# Fitting a nanobody around a proline on a MoaB/Mog domain

A proline sits in a short loop at the heart of this binding site, with a tyrosine on one side and the start of a helix on the other. It belongs to a MoaB/Mog domain-containing protein from Gammaproteobacteria, and the binder is a nanobody of 122 residues. Every structure and outcome here comes from computational assessment of the interface, not from experiment.

Target sequence, possibly one domain of the protein: MKIGALIIGDEILSGKRQDRHFAFLQSILADRGLELSWTIIVGDDAQQLERVIRFSMTSPDLVFSFGGIGATPDDRTRQTVALVKQVGIKPHPDAVREIEAQYGDSAYPNRILMGHLPEGSRIIPNPVNRVPGFSVDNHHFMPGFPEMAWPMVEWILDNNYQDLRDLSPRSERIITITKGRESDLLEIMNEIVDAFPNLLLSSLPHLGDVPYIELSLRGEDDDIEQAMTLMIAAIEKLGFEWSDHTAGNQ

Starting nanobody: EVQLQASGGGFVQPGGSLRLSCAASGATVSTYNVGWFRQAPGKEREFVSAIVIDGGETHYYADSVKGRFTISRDNSKNTVYLQMNSLRAEDTATYYCAWVVTTEYGGQKLYWGQGTQVTVSS

Folding the sequences together gives this model.
Amino acid sequence: MKIGALIIGDEILSGKRQDRHFAFLQSILADRGLELSWTIIVGDDAQQLERVIRFSMTSPDLVFSFGGIGATPDDRTRQTVALVKQVGIKPHPDAVREIEAQYGDSAYPNRILMGHLPEGSRIIPNPVNRVPGFSVDNHHFMPGFPEMAWPMVEWILDNNYQDLRDLSPRSERIITITKGRESDLLEIMNEIVDAFPNLLLSSLPHLGDVPYIELSLRGEDDDIEQAMTLMIAAIEKLGFEWSDHTAGNQ
Amino acid sequence: EVQLQASGGGFVQPGGSLRLSCAASGATVSTYNVGWFRQAPGKEREFVSAIVIDGGETHYYADSVKGRFTISRDNSKNTVYLQMNSLRAEDTATYYCAWVVTTEYGGQKLYWGQGTQVTVSS
């Protein structure tokens, strides 16, 4: 299952507010042995938001969406999801109850709109102000405020996706290759990708006074060891030089 | 400029009926969420009923009035109504209508109409 993120807001695109959700998602997914596969940042424009949500919801991916679920005219996420799913928007009894419990009489006439959700939605509890997020399929829509959204992400992962955790530790090994060309390594790279479908291979050439290539294998320890043995053998057969290099040496 | 006028209050015996009106000028009632609130002397203002627009139209009622009050809208008259049946002494209050107007900064503001007095007594 691939994992994606939608980050919604004109204020993010304009630079008025720095996005913080991407770094948070990387961290919390890594703690569970998972990786983020894609991220889309989109503004509040209705047509652009529809294209992005439609693209996202036509896949089986697990998606965390941040922003656009309030009660202002610029909050269009609920309506856009309903349009994409071809369902109506209706009061969700559990969402309305949560909002009424939080705001009492001041929920009306406008705040209660946040409890009107696409038909078939499930609610996501919000521990901060009880205004819930909502889920449709594997798409989870949360407010844009980190103090609300981040506990809600943790709740979703812990309660709905416990089995998604990687039981094996994920490792990475990086080598530096000198006196060689990336093109000369394409054959062995392709062989490794074919033989080890659960590994992530990346190659990053560095230009400069002393050019070199950083080659990374990421995945399970046993696969890394076997694949890197084959890679190193190919490098040495070509007469290239290599050394272990940790990416963390910055 | 949006202007609200609540009317239709009066004196009525227990078990009687009244219909309150909230007429708007300067805005179209069919595009706004509208709420009725009431305030009895010495008490806080409390929610009574609302029309909420979200593709369709949803009606909300406070538990104390559910089944006795009916909110409705007449777009041809740009007016929201509150039909109050089976009135009780505890319904005695000044009744206010309010609606939301979106500002140019994406904020929202409640506009309050003038109140109308409802008195339920023997």

Numbering runs sequentially along each chain and follows no antibody scheme. In the starting model, the nanobody's CDR1 meets that proline, P109, while framework residues F37, F47 and Y60 gather around the target's Y108. CDR2 lies over the target's I112, L113 and H116, and CDR3 reaches its A71, P73 and N110. Each variant is built on the best design so far, the baseline, and compared with it.

## 1. What does a leucine do at position 100?

Result: V100L underperforms in silico, and the baseline keeps its valine.

This CDR3 residue packs against the target's P109 and N110 both before and after. Leucine brings extra bulk but finds no new partner, which may mean that there is little spare room beside the loop.

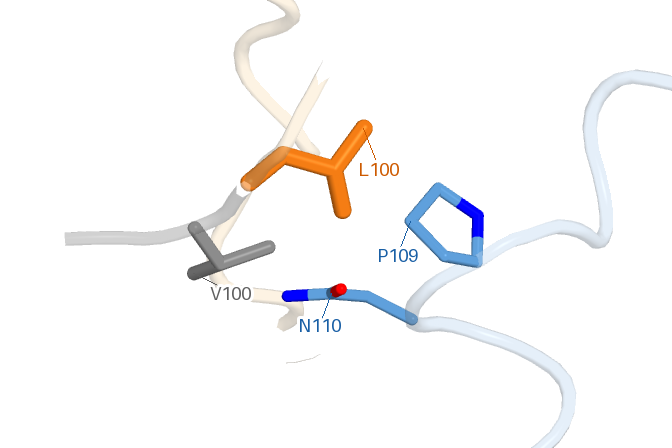
V100L beside target P109 and N110, with the old side chain in gray, the new one in orange and target residues in blue. Only one of the repeated predictions is pictured each time, with dashes for its possible hydrogen bonds; the text goes by what most predictions agree on, which may be fewer bonds.

## 2. How does tryptophan compare with valine at 52?

Result: V52W is predicted to be severely damaging and is dropped.

V52 in CDR2 rests on the target's I112, L113 and H116, a largely nonpolar patch that suits a compact hydrocarbon side chain. With tryptophan, no reliable binding pose emerges. The double ring is probably too large for this spot.

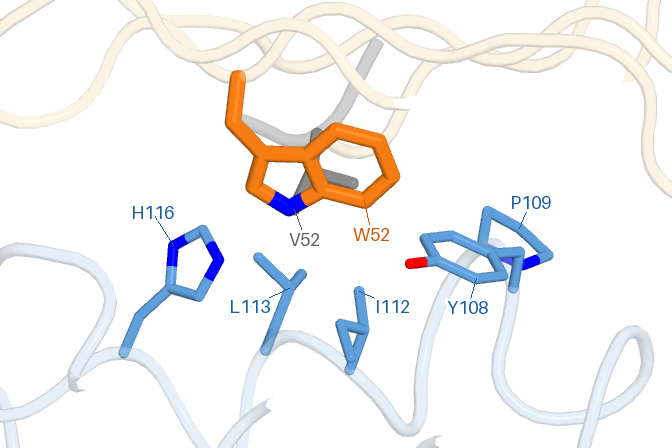
V52W with target Y108, P109, I112, L113 and H116.

## 3. What happens with a lysine at 33?

Result: with N33K, predicted affinity falls sharply, so the asparagine stays.

N33 in CDR1 packs on the target's P109 and hydrogen bonds to its backbone and to N110. The lysine variant cannot be placed with confidence. A short amide can both donate and accept hydrogen bonds, and a long, charged side chain that only donates seems a poor replacement.

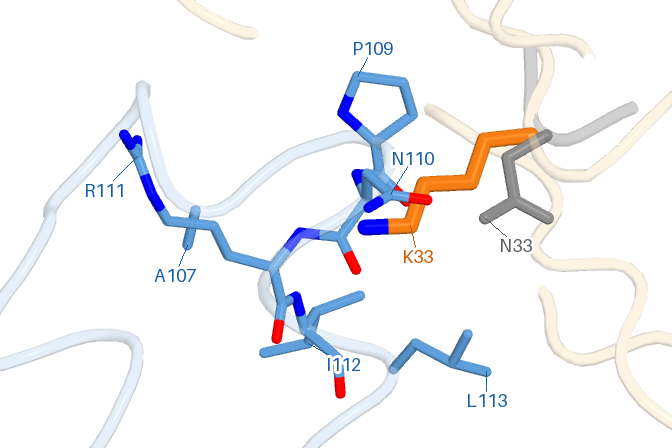
The N33K variant laid onto the baseline pose, near target P109, N110 and neighbouring residues.

## 4. What if position 54 becomes glycine?

Result: D54G underperforms badly in silico and is set aside.

In the baseline, this CDR2 aspartate lies against the target's I89 and L113. Glycine leaves no side chain to do that, and the complex has no trustworthy pose. Lost packing, a more flexible loop, or both could be responsible.

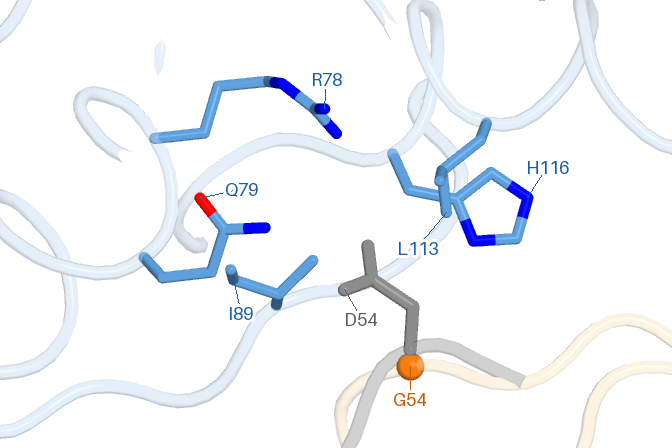
The D54G variant laid onto the baseline pose, with target R78, Q79, I89, L113 and H116.

## 5. How do tyrosine at 52 and arginine at 58 fare together?

Result: V52Y with T58R is predicted to be highly damaging, and neither is kept.

V52 covers the target's I112, L113 and H116, while T58, also in CDR2, sits on P91 and H116. Both replacements are much larger, and the pose becomes uncertain. Crowding would agree with the tryptophan result, but the blame cannot be assigned to either substitution alone.

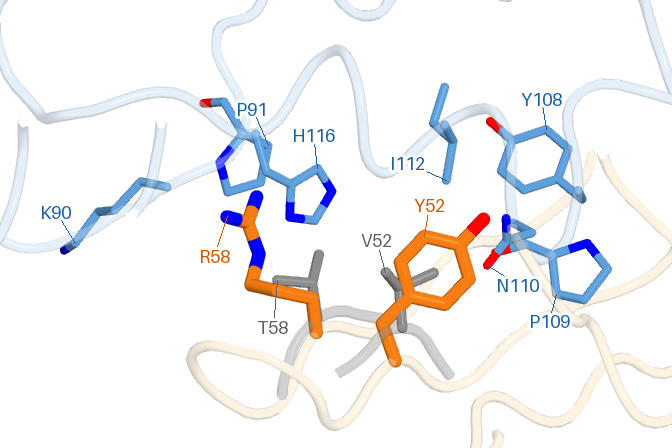
V52Y and T58R laid onto the baseline pose, near target residues including P91, I112 and H116.

## 6. What does an asparagine do at 34?

Result: V34N is predicted to be tolerated, with no clear gain, so the baseline is unchanged.

Valine and asparagine alike only graze the target's P109. This CDR1 position appears to contribute little directly to the interface.

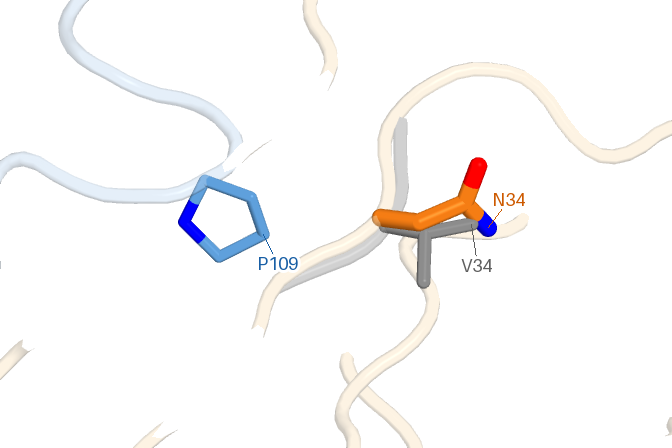
V34N near target P109.

## 7. How does proline compare with threonine at 58?

Result: predicted affinity falls steeply with T58P, and the threonine is retained.

T58 packs against the target's P91 and H116, whereas the proline variant yields no convincing pose. Proline removes a hydroxyl and a backbone NH and restricts the chain, so it may distort this stretch of CDR2.

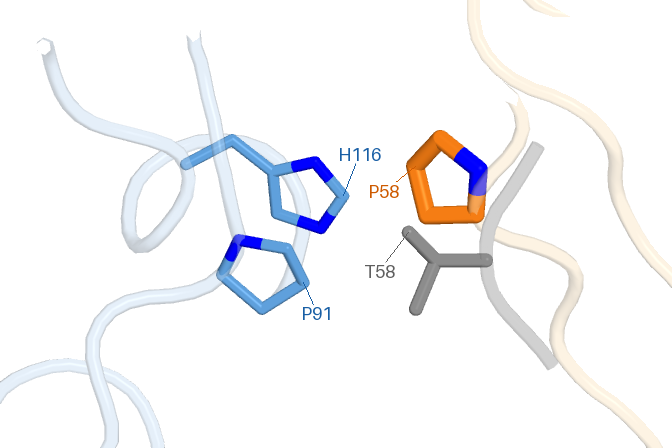
T58P with target P91 and H116.

## 8. What happens with an isoleucine at 35?

Result: G35I underperforms by a wide margin in silico and goes no further.

The CDR1 glycine only brushes the target's P109. Isoleucine reaches the target's Y108, but the binder's N33 loses its hydrogen bond to the P109 backbone and V52 comes off H116. The added bulk seems to wedge the surfaces apart, costing more than the new contact is worth.

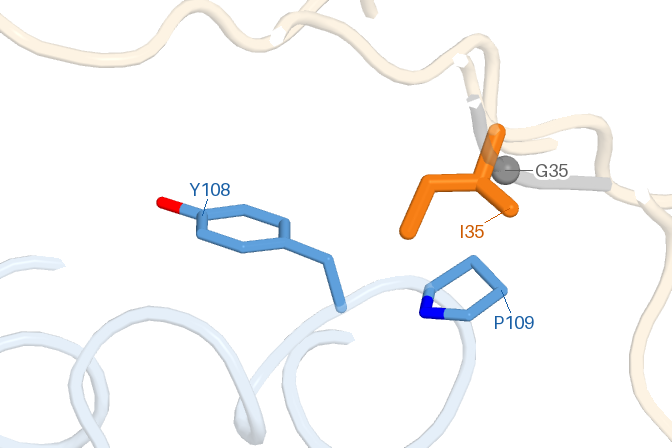
G35I with target Y108 and P109.

## 9. How does serine compare with tyrosine at 105?

Result: Y105S is predicted to be advantageous and becomes the baseline.

Neither side chain holds a steady contact with the target in this comparison, and the binder's N33 even loses its hydrogen bond to the P109 backbone. The contacts do not explain the gain. One possibility is that a smaller residue lets CDR3 settle differently.

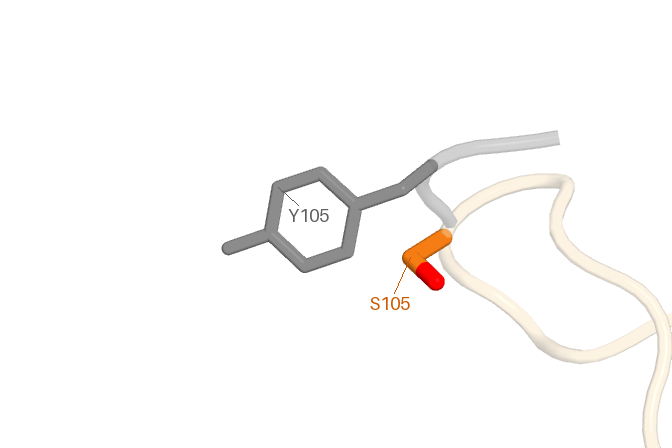
Y105S, with the old binder laid onto the new pose and no target residue close enough to draw.

## 10. What do leucine at 34 and asparagine at 35 do as a pair?

Result: V34L with G35N is predicted to be very damaging, so the Y105S baseline stands.

Both original residues make only glancing contact with the target's P109, yet the variant has no dependable pose. The two effects cannot be separated, although this result and G35I both fit a need for empty space at position 35.

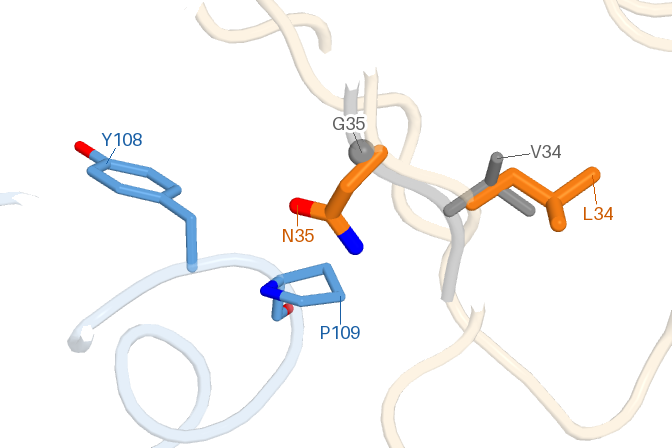
V34L and G35N laid onto the baseline pose, near target Y108 and P109.

## 11. What about leucine at 54 with alanine at 100?

Result: predicted affinity rises with D54L and V100A, and both join Y105S in the baseline.

Going in, the binder's D54 forms a salt bridge with the target's R78, hydrogen bonds to Q79 and packs on I89, L113 and H116. Leucine gives up the polar bonds and H116 to pack on Q79, I89 and L113, where the two aliphatic side chains are natural partners for it. A100 still touches the target's P109 and now hydrogen bonds to N110 through its backbone.

The pose also shifts. The binder's F37 reaches P109, and T102 packs on and hydrogen bonds to the target's N110, while the binder's Q108 loses its bond to that residue. A smaller residue at 100 may let the loop sit closer, but the credit belongs to the pair.

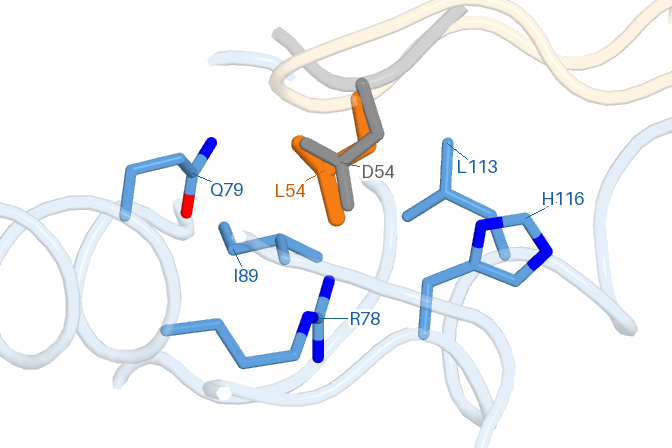
D54L with target R78, Q79, I89, L113 and H116.

## 12. What does a glutamate do at 110?

Result: L110E outperforms the baseline in silico and is carried forward.

The binder's L110, in CDR3, packs on the target's P109, whereas glutamate has no lasting target contact. A100 also loses touch with P109, but N33 regains its hydrogen bond to that backbone. Less crowding around the proline may allow better polar geometry, though the bond cannot be the whole story, since Y105S improves the prediction while losing it.

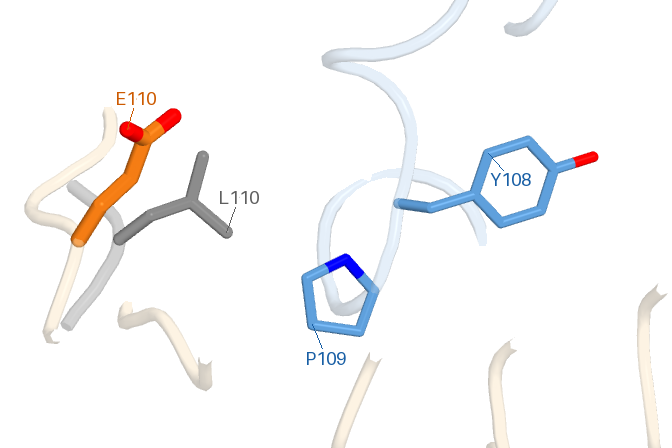
L110E near target Y108 and P109.

## 13. What happens with a proline at 106?

Result: G106P is predicted to be strongly damaging, and the glycine remains.

The backbone of G106 in CDR3 hydrogen bonds to the target's R111. Proline loses this bond, and the effect spreads: the binder's T102 loses its backbone bond to A71, and E104 loses contact with G67 and its bond to G68. New packing by N33, A100 and T103 evidently fails to compensate. The loop may need a shape that glycine adopts easily.

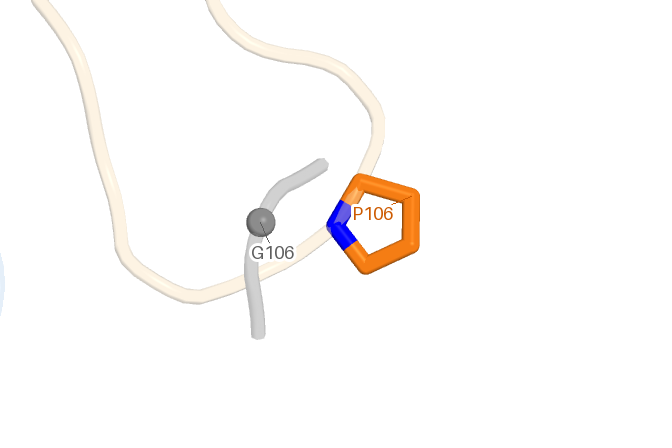
G106P, with the old binder laid onto the new pose and no target residue close enough to draw.

## 14. How do methionine at 54 and valine at 104 fare together?

Result: L54M with E104V underperforms in silico, and both are discarded.

Methionine keeps leucine's contacts and adds the target's H116. The bigger change is in CDR3, where E104 packs on the target's G67, I69, G70, P143 and F145 and hydrogen bonds to the backbones of G68, I69 and G144. Backbone NH groups make good partners for a carboxylate, even with the target's like-charged D75 nearby.

Valine retains only F145. The binder's T102 also loses its backbone bonds to A71 and T72, and S105 its bond to N129. Removing the glutamate is the likelier cause, although it is not tested alone.

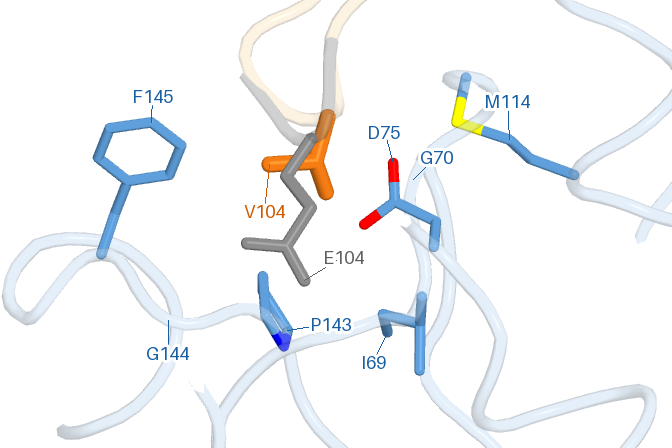
E104V with target I69, G70, D75, M114, P143, G144 and F145.

## 15. How does threonine compare with valine at 101?

Result: V101T leaves predicted affinity about level and is not adopted.

V101 in CDR3 skims the target's T72 and N110. The similarly shaped threonine skims only N110, and the binder's T102 stops packing on that residue, at no evident cost.

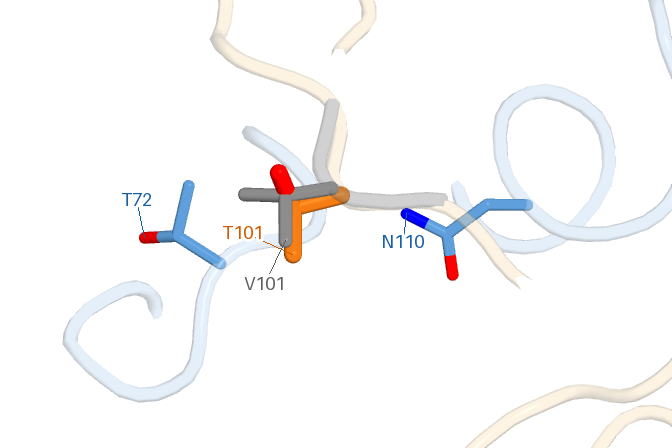
V101T with target T72 and N110.

## 16. What does a glutamate do at 106?

Result: predicted affinity falls with G106E, leaving the baseline as it is.

Glutamate might seem a match for the target's R111, but it makes no stable contact, and glycine's backbone bond to that arginine disappears. The binder's A50 also leaves the target's Y108, and S105 loses its bond to N129. The penalty is milder than with proline, but both suggest that glycine's backbone freedom matters here.

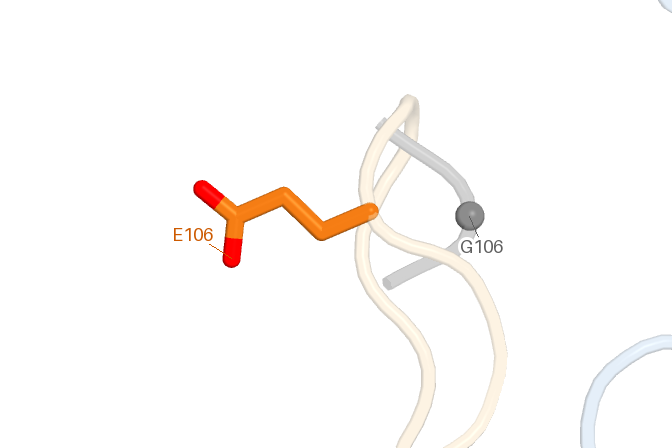
G106E, with the old binder laid onto the new pose and no target residue close enough to draw.

## The best design

The best design carries D54L, V100A, Y105S and L110E. It far outperforms the starting nanobody in silico, and its interface is predicted with confidence.

Final sequence: EVQLQASGGGFVQPGGSLRLSCAASGATVSTYNVGWFRQAPGKEREFVSAIVILGGETHYYADSVKGRFTISRDNSKNTVYLQMNSLRAEDTATYYCAWAVTTESGGQKEYWGQGTQVTVSS

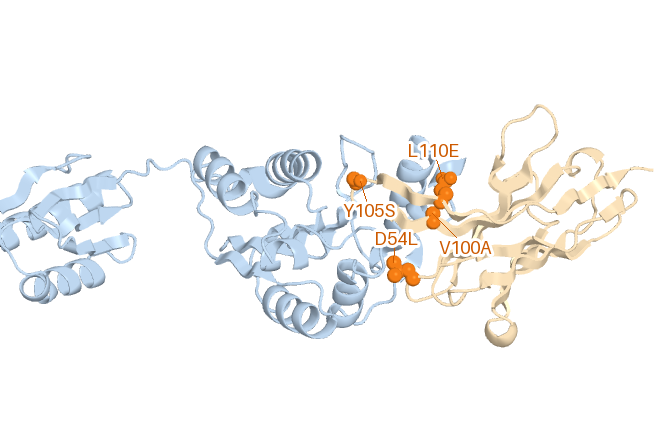
The final complex, with the target in pale blue, the binder in pale orange and the side chains that differ from the start as orange spheres.

## What this target wants from a binder

Around the target's Y108, P109 and N110, the predictions favor a close, uncrowded fit. Binder aromatics F37, F47 and Y60 pack around the tyrosine, N33 supplies a short amide for hydrogen bonding, and position 35 does best as glycine. Alanine at 100 is favored alongside leucine at 54, as is glutamate over leucine at 110.

On the patch formed by the target's I89, P91, I112, L113 and H116, the models favor modest side chains: valine at 52, threonine at 58 and, in that same pairing, leucine at 54.

In CDR3, they favor polar contacts, many involving the backbone. T102 pairs with the target's A71 and T72, E104 bonds to the backbones of G68, I69 and G144, S105 reaches N129, and G106 bonds to R111.

Binder positions 34 and 101 each tolerate a small polar replacement. The predictions argue against aromatic bulk at 52, lysine at 33, added bulk at 35 or 100, glycine at 54, proline at 58, replacing G106 and, probably, removing the carboxylate at 104.